A phenylalanine sits on a helix of the target, a regulator of nucleoside diphosphate kinase from Caenispirillum bisanense, amid a patch of nonpolar side chains bordered by charged ones. A 94-residue minibinder is designed against this site. All structures and changes in binding described here are computed predictions, not laboratory observations.

Target: MTVATRPPVFVTPEDFRRLYTLAEDAERRTPEVAAYLLDELERAQQVPAADLPPDAVGMGSRVTYRDDATGRERSVTLVFPGEESADAGAVSILTPVGAALFGMRPGAAIDWTTPGGQPRTLTVLAVAPPA

Starting binder: HSEEERKRILEAYRQFKKLFRKLQLLVIDLGNKKKIDDEQFDKFLDQFKDEDSEEAQAGLRLLREIFVEAGGNIEAMLAAMRPVIQELAELLDQ

This is the structural model for those sequences.
């Protein structure tokens, strides 16, 4: 294995294929998010669902995170596009925040940039596996 | 590197990473078999037959060399491809 700056994400083979297809289809529309996801998939470890680490953000995970600039906390569920619901507090994997959360664990922080160009740091506080 | 050379390095990087990711998908299709034979490899390459760029073709030639050296072992192929991807990434950082 080459030296990596981030630990690899864990993903089921089914989700690997779905995410790959989504990211490939999104390359023209949202090239930055698509590139990020393809890079994460390239480094990913494919495991059966039973072997997914319960404390790492995966598809369907419930994530509590803090915006470090404001101190505000949010809880969201990471979902595929089209699986959002009005009452779920869902965030799509095909968004900057959703892609950034993928693979994170409690205590980890990720930098992202607001639509206005301001850098932000999000810190993951808690991860619960899909119900 | 000149702007033109950097563009060629970037394209080689993108194309070789595409091959890597498509090979990762192939593992899923094979039910996690660890080896492919010549026929399976040639069928895999057919999906790239319309890739005309010199960079894409160079990547395919390198992948064939890796296939031969790995004896068709997919994990060994992926392992051999990672240093190539890393070297291309380092060239882009210069």
């Amino acid at each position: 294995m080459t030296v990596a700056t981030r630990p690899p994400v864990f993903v089921t083979p089914e989700d690997f294929r779905r995410l790959y297809t989504l990211a490939e289809d999104a390359e023209r529309r949202t090239p930055e998010v698509a590139a990020y996801l393809l890079d994460e998939l390239e480094r990913a470890q494919q495991v059966p669902a039973a072997d997914l680490p319960p404390d790492a953000v995966g598809m369907g995970s419930r994530v509590t995170y803090r915006d470090d600039a404001t101190g505000r906390e949010r809880s969201v569920t990471l979902v595929f596009p089209g699986e959002e619901s009005a009452d779920a507090g869902a965030v799509s994997i095909l968004t900057p925040v959703g892609a950034a959360l993928f693979g994170m664990r409690p205590g980890a922080a990720i930098d992202w940039t607001t639509p206005g160009g301001q850098p932000r740091t999000l810190t993951v506080l808690a991860v619960a596996p899909p119900a | 590197h000149s702007e033109e050379e950097r563009k060629r390095i970037l394209e080689a990087y993108r194309q070789f990473k595409k091959l890597f990711r498509k090979l990762q998908l192939l593992v899923i299709d094979l039910g996690n078999k660890k080896k492919i034979d010549d026929e399976q490899f040639d069928k895999f390459l057919d999906q790239f037959k319309d890739e005309d760029s010199e960079e894409a073709q160079a990547g395919l030639r390198l992948l064939r060399e890796i296939f031969v050296e790995a004896g068709g072992n997919i994990e060994a192929m992926l392992a051999a491809m990672r240093p190539v991807i890393q070297e291309l990434a380092e060239l882009l950082d210069q």

The binder presents its first helix to the target. Its Q24, L25 and I28 gather around target F16, while its F20 rests against target E42 and its R21 lies across target Y20, L38 and E42. Binder K17, K22 and D29 form salt bridges nearby. Every edit is to the binder, and the starting design is the first running best.

## Variant 1: Q24G+I28S+I66V

Q24G+I28S+I66V scores far below the running best. Binder Q24 had hydrogen-bonded to the backbone of target L41 and E42, and binder I28 had covered target P13, F16, R17 and Q46. Glycine and serine remove most of that bulk, and glycine also tends to weaken helices. The third edit lies away from the interface, in helix 3. No reliable binding arrangement emerges, so here and in similar cases the explanations are inferences from the old contacts.

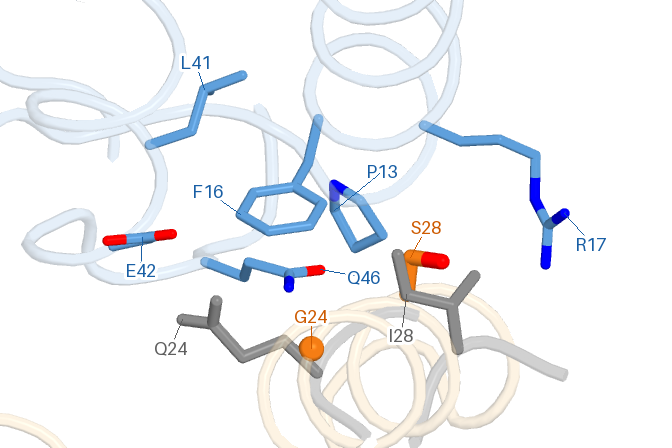
I28S and Q24G near target P13, F16, L41 and E42, with old side chains gray, new ones orange and target residues blue. These views use one predicted model apiece and draw its polar contacts as dashes; the text counts only contacts that most of the models share.

## Variant 2: R21D+K22R+I28T

The calculation strongly disfavors R21D+K22R+I28T, finding no convincing placement. Aspartate at binder position 21 would bring a negative charge close to target E42, and threonine offers target F16 less nonpolar surface than isoleucine. K22R keeps the charge that paired with target E24 and looks the mildest edit.

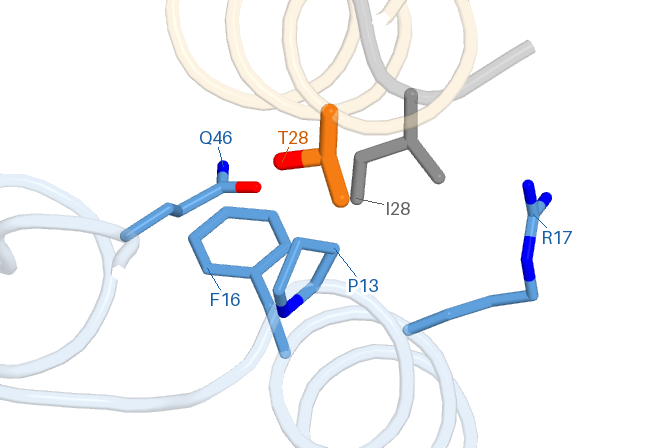
I28T laid onto the earlier pose, beside target P13, F16, R17 and Q46.

## Variant 3: K17E+F20E+R21V

K17E+F20E+R21V ranks much worse than the running best. Binder K17 had formed salt bridges with target D39 and E42. The variant reverses that charge and adds another glutamate where binder F20 met target E42. Repulsion could explain why it finds no settled position, and would obscure any effect of the valine.

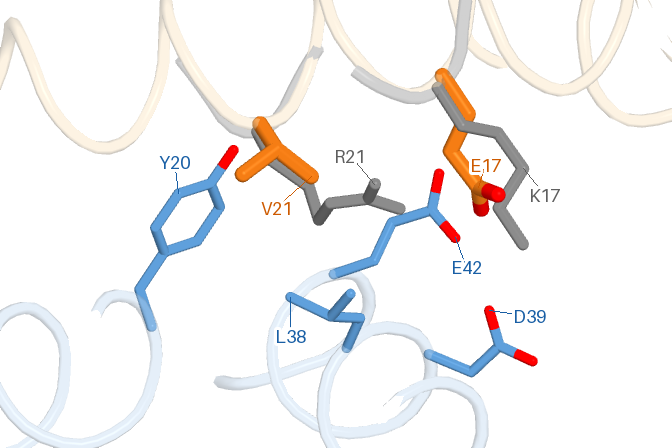
R21V and K17E superimposed on the earlier pose, with target Y20, L38, D39 and E42.

## Variant 4: F20L+R21A+L25R

With F20L+R21A+L25R, the design scores far lower. Binder L25 had nestled against target F16, R17 and Y20, where an arginine would face both aromatic rings and a like charge. The other edits shrink the side chains lying over target L38 and E42. The model cannot place the result with confidence.

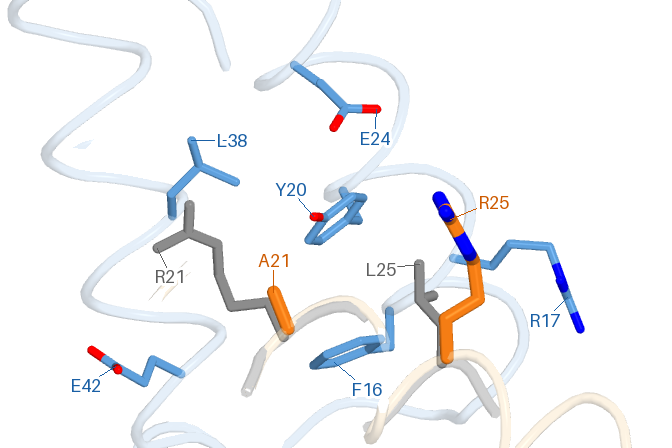
L25R and R21A in the earlier pose, near target F16, R17, Y20 and L38.

## Variant 5: K17E+K22L+I28V

K17E+K22L+I28V is heavily disfavored. The lysine edits remove the binder's charged partners for target D39, E42 and E24, while valine shortens its reach toward target P13 and F16. With the docking left uncertain, the losses of charge and bulk cannot be separated.

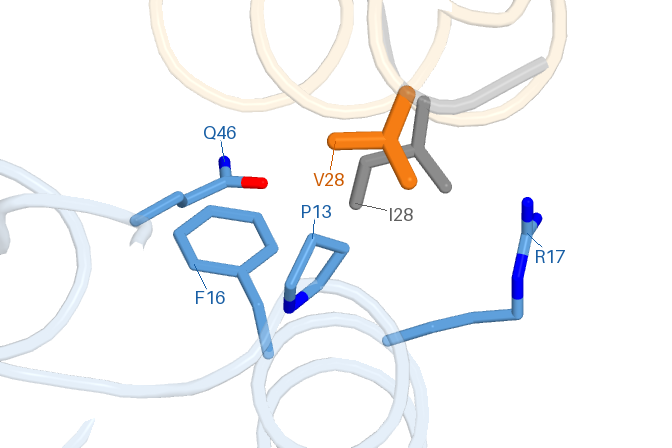
I28V overlaid on the earlier pose, facing target P13, F16, R17 and Q46.

## Variant 6: R21D+Q24N+I85N

R21D+Q24N+I85N ranks worse, again without a dependable pose. Aspartate returns to the neighborhood of target E42, and asparagine may be too short for the backbone hydrogen bonds that binder Q24 made. Binder I85, in helix 4, only grazed target E42, so making it polar may matter more to the binder's own fold.

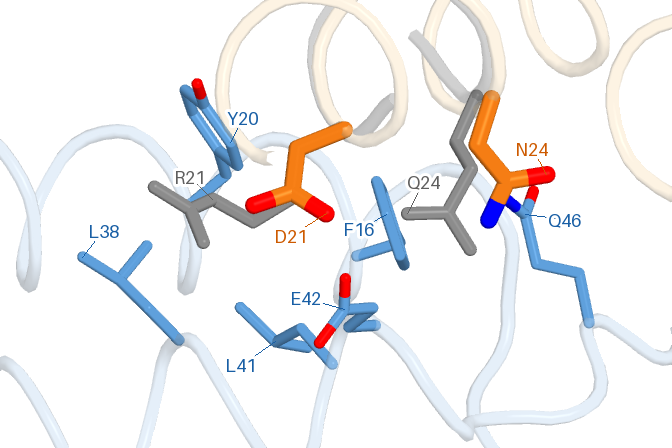
Q24N and R21D set into the earlier pose, by target F16, Y20, L41 and E42.

## Variant 7: L25M+D29Y

L25M+D29Y scores well below the running best. Methionine stays nonpolar but is more flexible than the leucine that fitted between target F16 and Y20. Tyrosine gives up binder D29's salt bridge to target R17 and adds a large ring. The placement becomes unreliable, and either edit could be responsible.

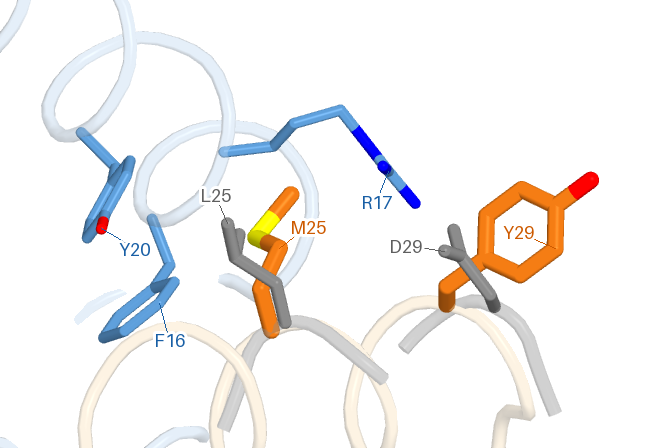
L25M and D29Y laid onto the earlier pose, with target F16, R17 and Y20.

## Variant 8: K22H+Q24G+D42E

The calculation disfavors K22H+Q24G+D42E by a wide margin and yields no clear complex. Histidine is usually uncharged, making it a poor substitute in binder K22's salt bridge to target E24. Glycine again strips away a side chain beside target F16. Binder D42, in helix 2, had no consistent contact to lose.

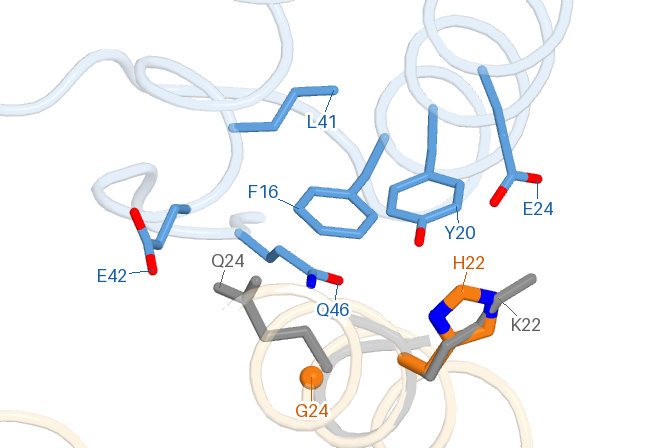
Q24G and K22H in the earlier pose, near target F16, Y20, E24 and E42.

## Variant 9: K22L+Q24Y+I28T

K22L+Q24Y+I28T ranks far worse. Leucine cannot pair with target E24, and tyrosine may crowd the spot where binder Q24 approached the backbone of target L41 and E42. Threonine also thins the cover over target P13 and F16. No trustworthy pose remains to show which matters most.

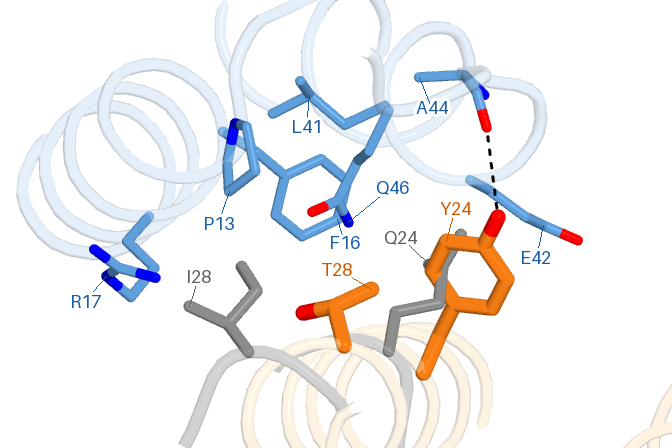
Q24Y and I28T with target P13, F16, L41, E42 and Q46.

## Variant 10: F20A+I85F

F20A+I85F scores far below the running best, and its position on the target is unresolved. Both original residues touched only target E42, binder I85 very lightly, so the contacts explain little. Removing one ring and adding another may disturb how the binder's helices fit together.

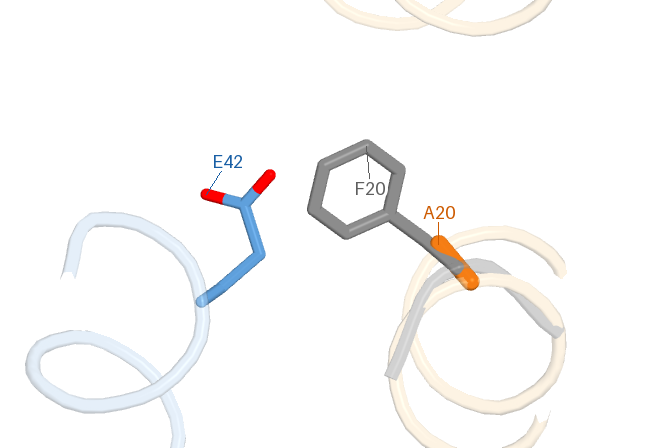
F20A beside target E42.

## Variant 11: K22Y+I28F

K22Y+I28F is strongly disfavored by the calculation. Tyrosine forfeits the salt bridge to target E24. Phenylalanine keeps binder position 28 nonpolar, but its rigid ring may not fit where isoleucine met target P13, F16 and Q46. The model settles on no firm arrangement.

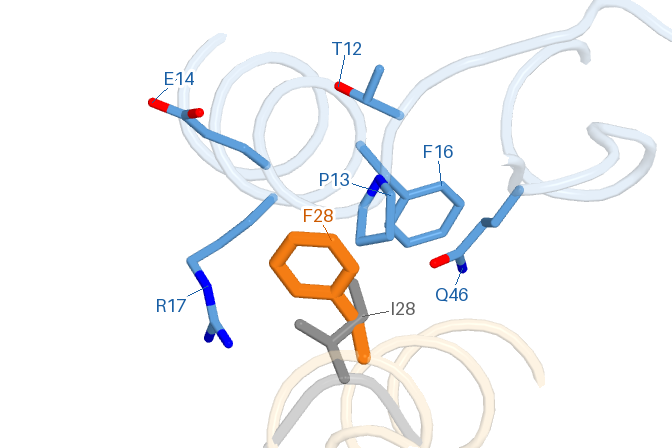
I28F superimposed on the earlier pose, among target P13, F16, R17 and Q46.

## Variant 12: L25I+D29T

L25I+D29T ranks much worse and cannot be docked convincingly. Isoleucine matches leucine in size but branches closer to the backbone, which could spoil the fit against target F16 and Y20. Threonine drops the salt bridge to target R17, and both new residues suit a helix less well than leucine does.

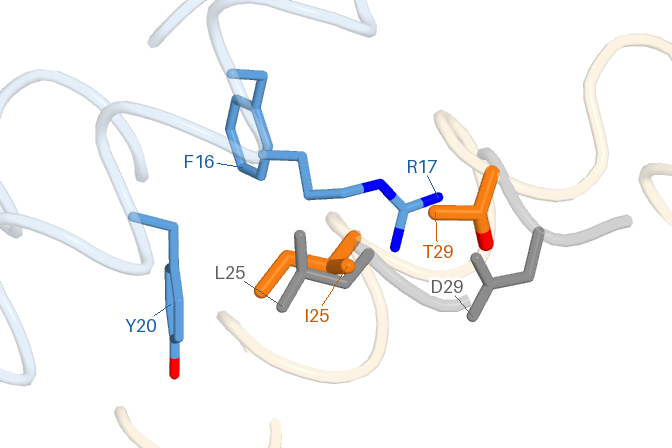
L25I and D29T overlaid on the earlier pose, next to target F16, R17 and Y20.

## Variant 13: Q24M+D29R

Q24M+D29R scores about level with the running best, which stays in place. Binder M24 loses the backbone hydrogen bonds but lies against target F16 and Y20, while binder R29 makes no lasting contact.

The binder shifts: its L25 gains target T21 and E24, and its I28 reaches target Y20. Meanwhile its K17 and F20 stop leaning on target E42, and its K22 leaves target Y20. The new packing seems to offset the losses, so neither Q24's hydrogen bonds nor D29's salt bridge appears indispensable to the binder.

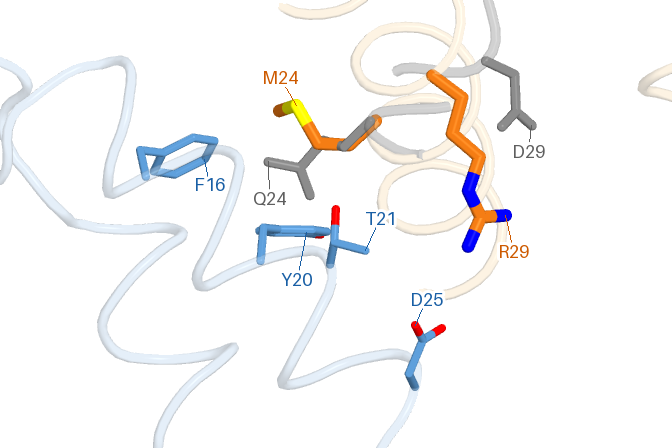
Q24M and D29R, with the old binder laid onto the new pose, near target F16, Y20, T21 and D25.

## Variant 14: R21K+L25D

R21K+L25D scores far lower than the running best. Lysine preserves the charge at binder position 21, but aspartate puts a carboxylate where leucine met the rings of target F16 and Y20. The cost of burying that charge is a plausible reason why no credible pose appears.

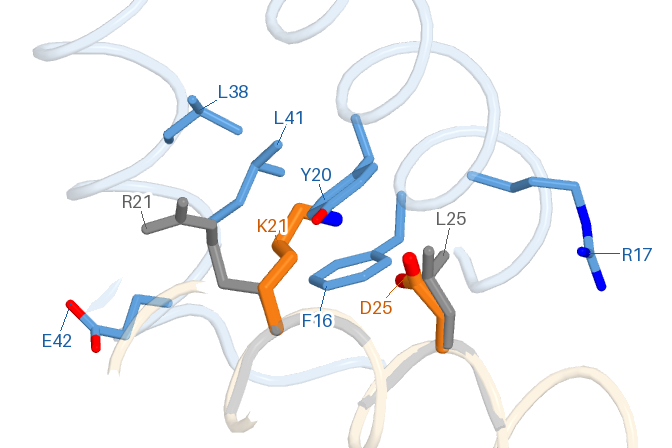
R21K and L25D in the earlier pose, with target F16, R17, Y20 and L38.

## Variant 15: F20M+L25H+I28M

The calculation strongly disfavors F20M+L25H+I28M. Histidine brings a polar ring against target F16 and Y20, while flexible methionines replace the binder's contacts with target E42 and P13. The complex is poorly defined, suggesting that roughly similar bulk is not enough.

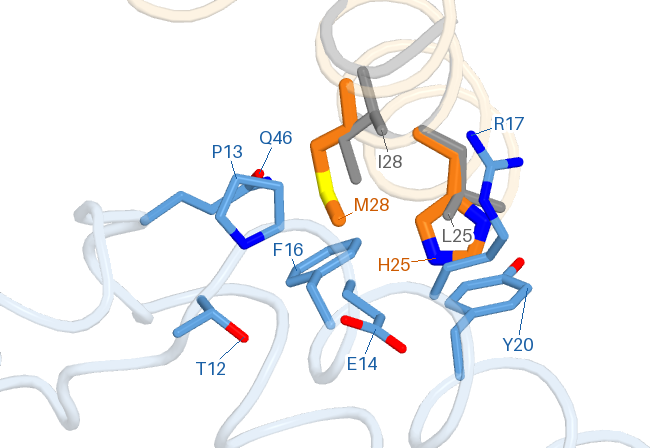
I28M and L25H set into the earlier pose, near target P13, F16, R17 and Y20.

## Variant 16: F20N+D29W

F20N+D29W ranks far worse, with no assured placement. Asparagine removes the ring that rested on target E42, and tryptophan replaces the partner of target R17. Since variant 13 tolerates losing that salt bridge, tryptophan's bulk or the missing phenylalanine seems a likelier cause.

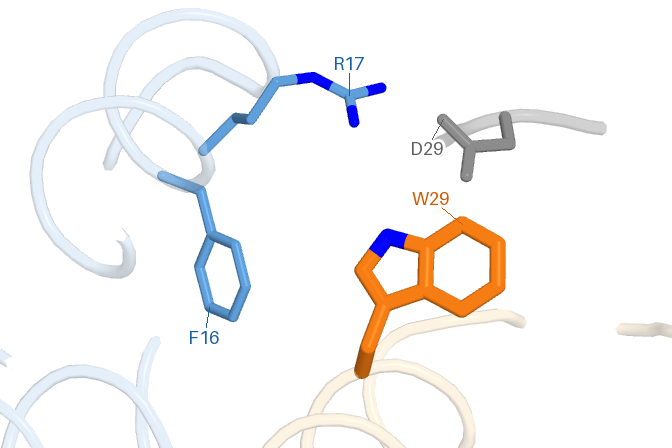
D29W laid onto the earlier pose, beside target F16 and R17.

## Variant 17: R21I+P83V

R21I+P83V scores far above the running best and replaces it. Binder R21 had stretched across target Y20, L38 and E42. Isoleucine keeps Y20 and L38 and exchanges E42 for target F16 and L41, so a nonpolar side chain now sits in a nonpolar patch.

Binder K18 gains a salt bridge to target E27, and binder Q24 a hydrogen bond to target Q46. The salt bridges from binder K17 to target E42 and from binder K22 to target E24 disappear, as does binder Q24's bond to the backbone of target E42.

Position 83 stays clear of the target, but replacing its proline may steady helix 4. The contacts point toward R21I, although neither edit is tested alone.

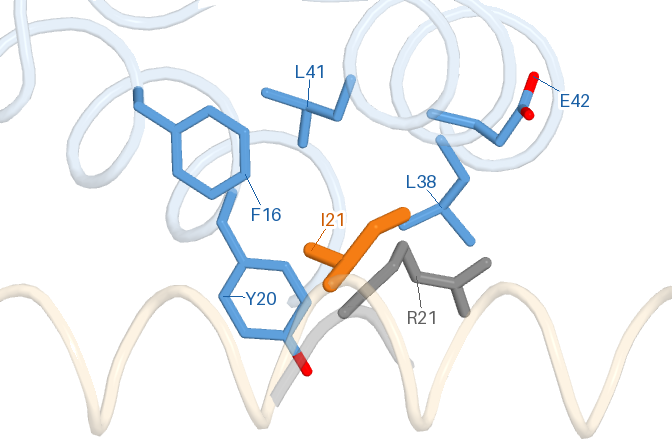
R21I among target F16, Y20, L38, L41 and E42.

## Variant 18: R14K+N32E+A89L

Added to R21I+P83V, R14K+N32E+A89L ranks better, and all of its edits are carried forward. Binder positions 14, in helix 1, and 32, in a loop, make no regular contact before or after. The new L89 in helix 4 just brushes target E42, which alanine did not. So small a contact hardly explains the gain.

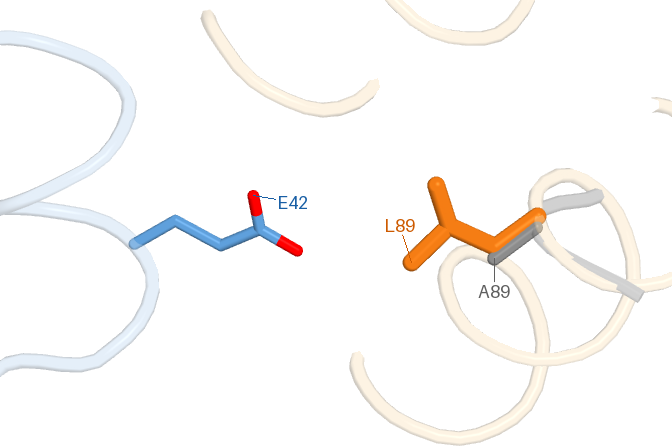
A89L near target E42.

## Variant 19: Q24H+I28A

Q24H+I28A scores far below the new running best. Binder Q24 had touched target F16 and hydrogen-bonded to target Q46, a geometry that histidine may not reproduce. Alanine removes most of the side chain covering target P13, F16 and Q46. The model no longer places the binder reliably, and the edits are dropped.

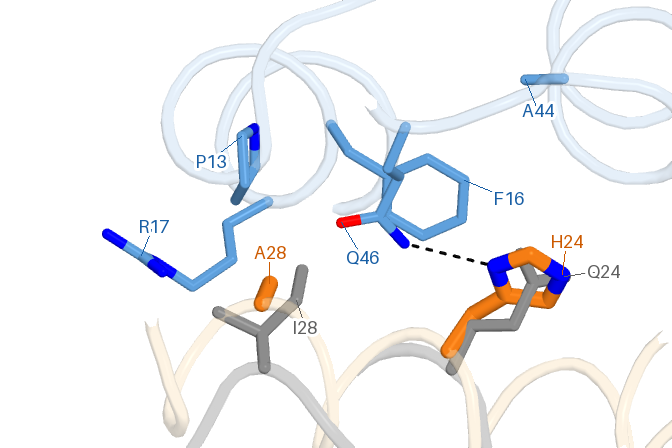
I28A and Q24H by target P13, F16, R17 and Q46.

## The final design

Variant 18 is the best overall, carrying R14K+R21I+N32E+P83V+A89L. It ranks far better than the start, and its interface is predicted with confidence.

Final binder: HSEEERKRILEAYKQFKKLFIKLQLLVIDLGEKKKIDDEQFDKFLDQFKDEDSEEAQAGLRLLREIFVEAGGNIEAMLAAMRVVIQELLELLDQ

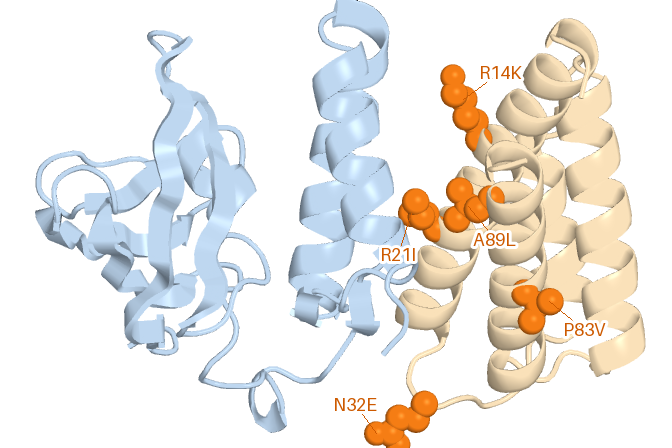
The whole final complex, with the target pale blue, the binder pale orange and side chains that differ from the start as orange spheres.

## What this target wants

The predictions favor a helix that surrounds target F16 with branched, nonpolar side chains. Binder I21 fills the patch formed by target F16, Y20, L38 and L41. Binder L25 lies against target F16, R17 and Y20, and binder I28 covers target P13, F16 and Q46. Every variant that changes binder L25 or I28 ranks far worse, though always alongside other edits. The same holds for binder F20, whose role is less clear.

Binder position 24 seems to suit a long, flexible side chain: glutamine bonds to target Q46, and methionine is tolerated in a shifted pose alongside D29R. At the rim, the favored design matches charges, pairing binder K17 with target D39, binder K18 with target E27 and binder D29 with target R17. Binder Y13 adds a hydrogen bond to target E42, and binder K22 rests on target Y20. Individual salt bridges appear exchangeable when the packing compensates.

The predictions argue against acidic residues facing target D39 and E42, charged or polar residues at binder position 25, and shrinking or reshaping the isoleucine at binder position 28.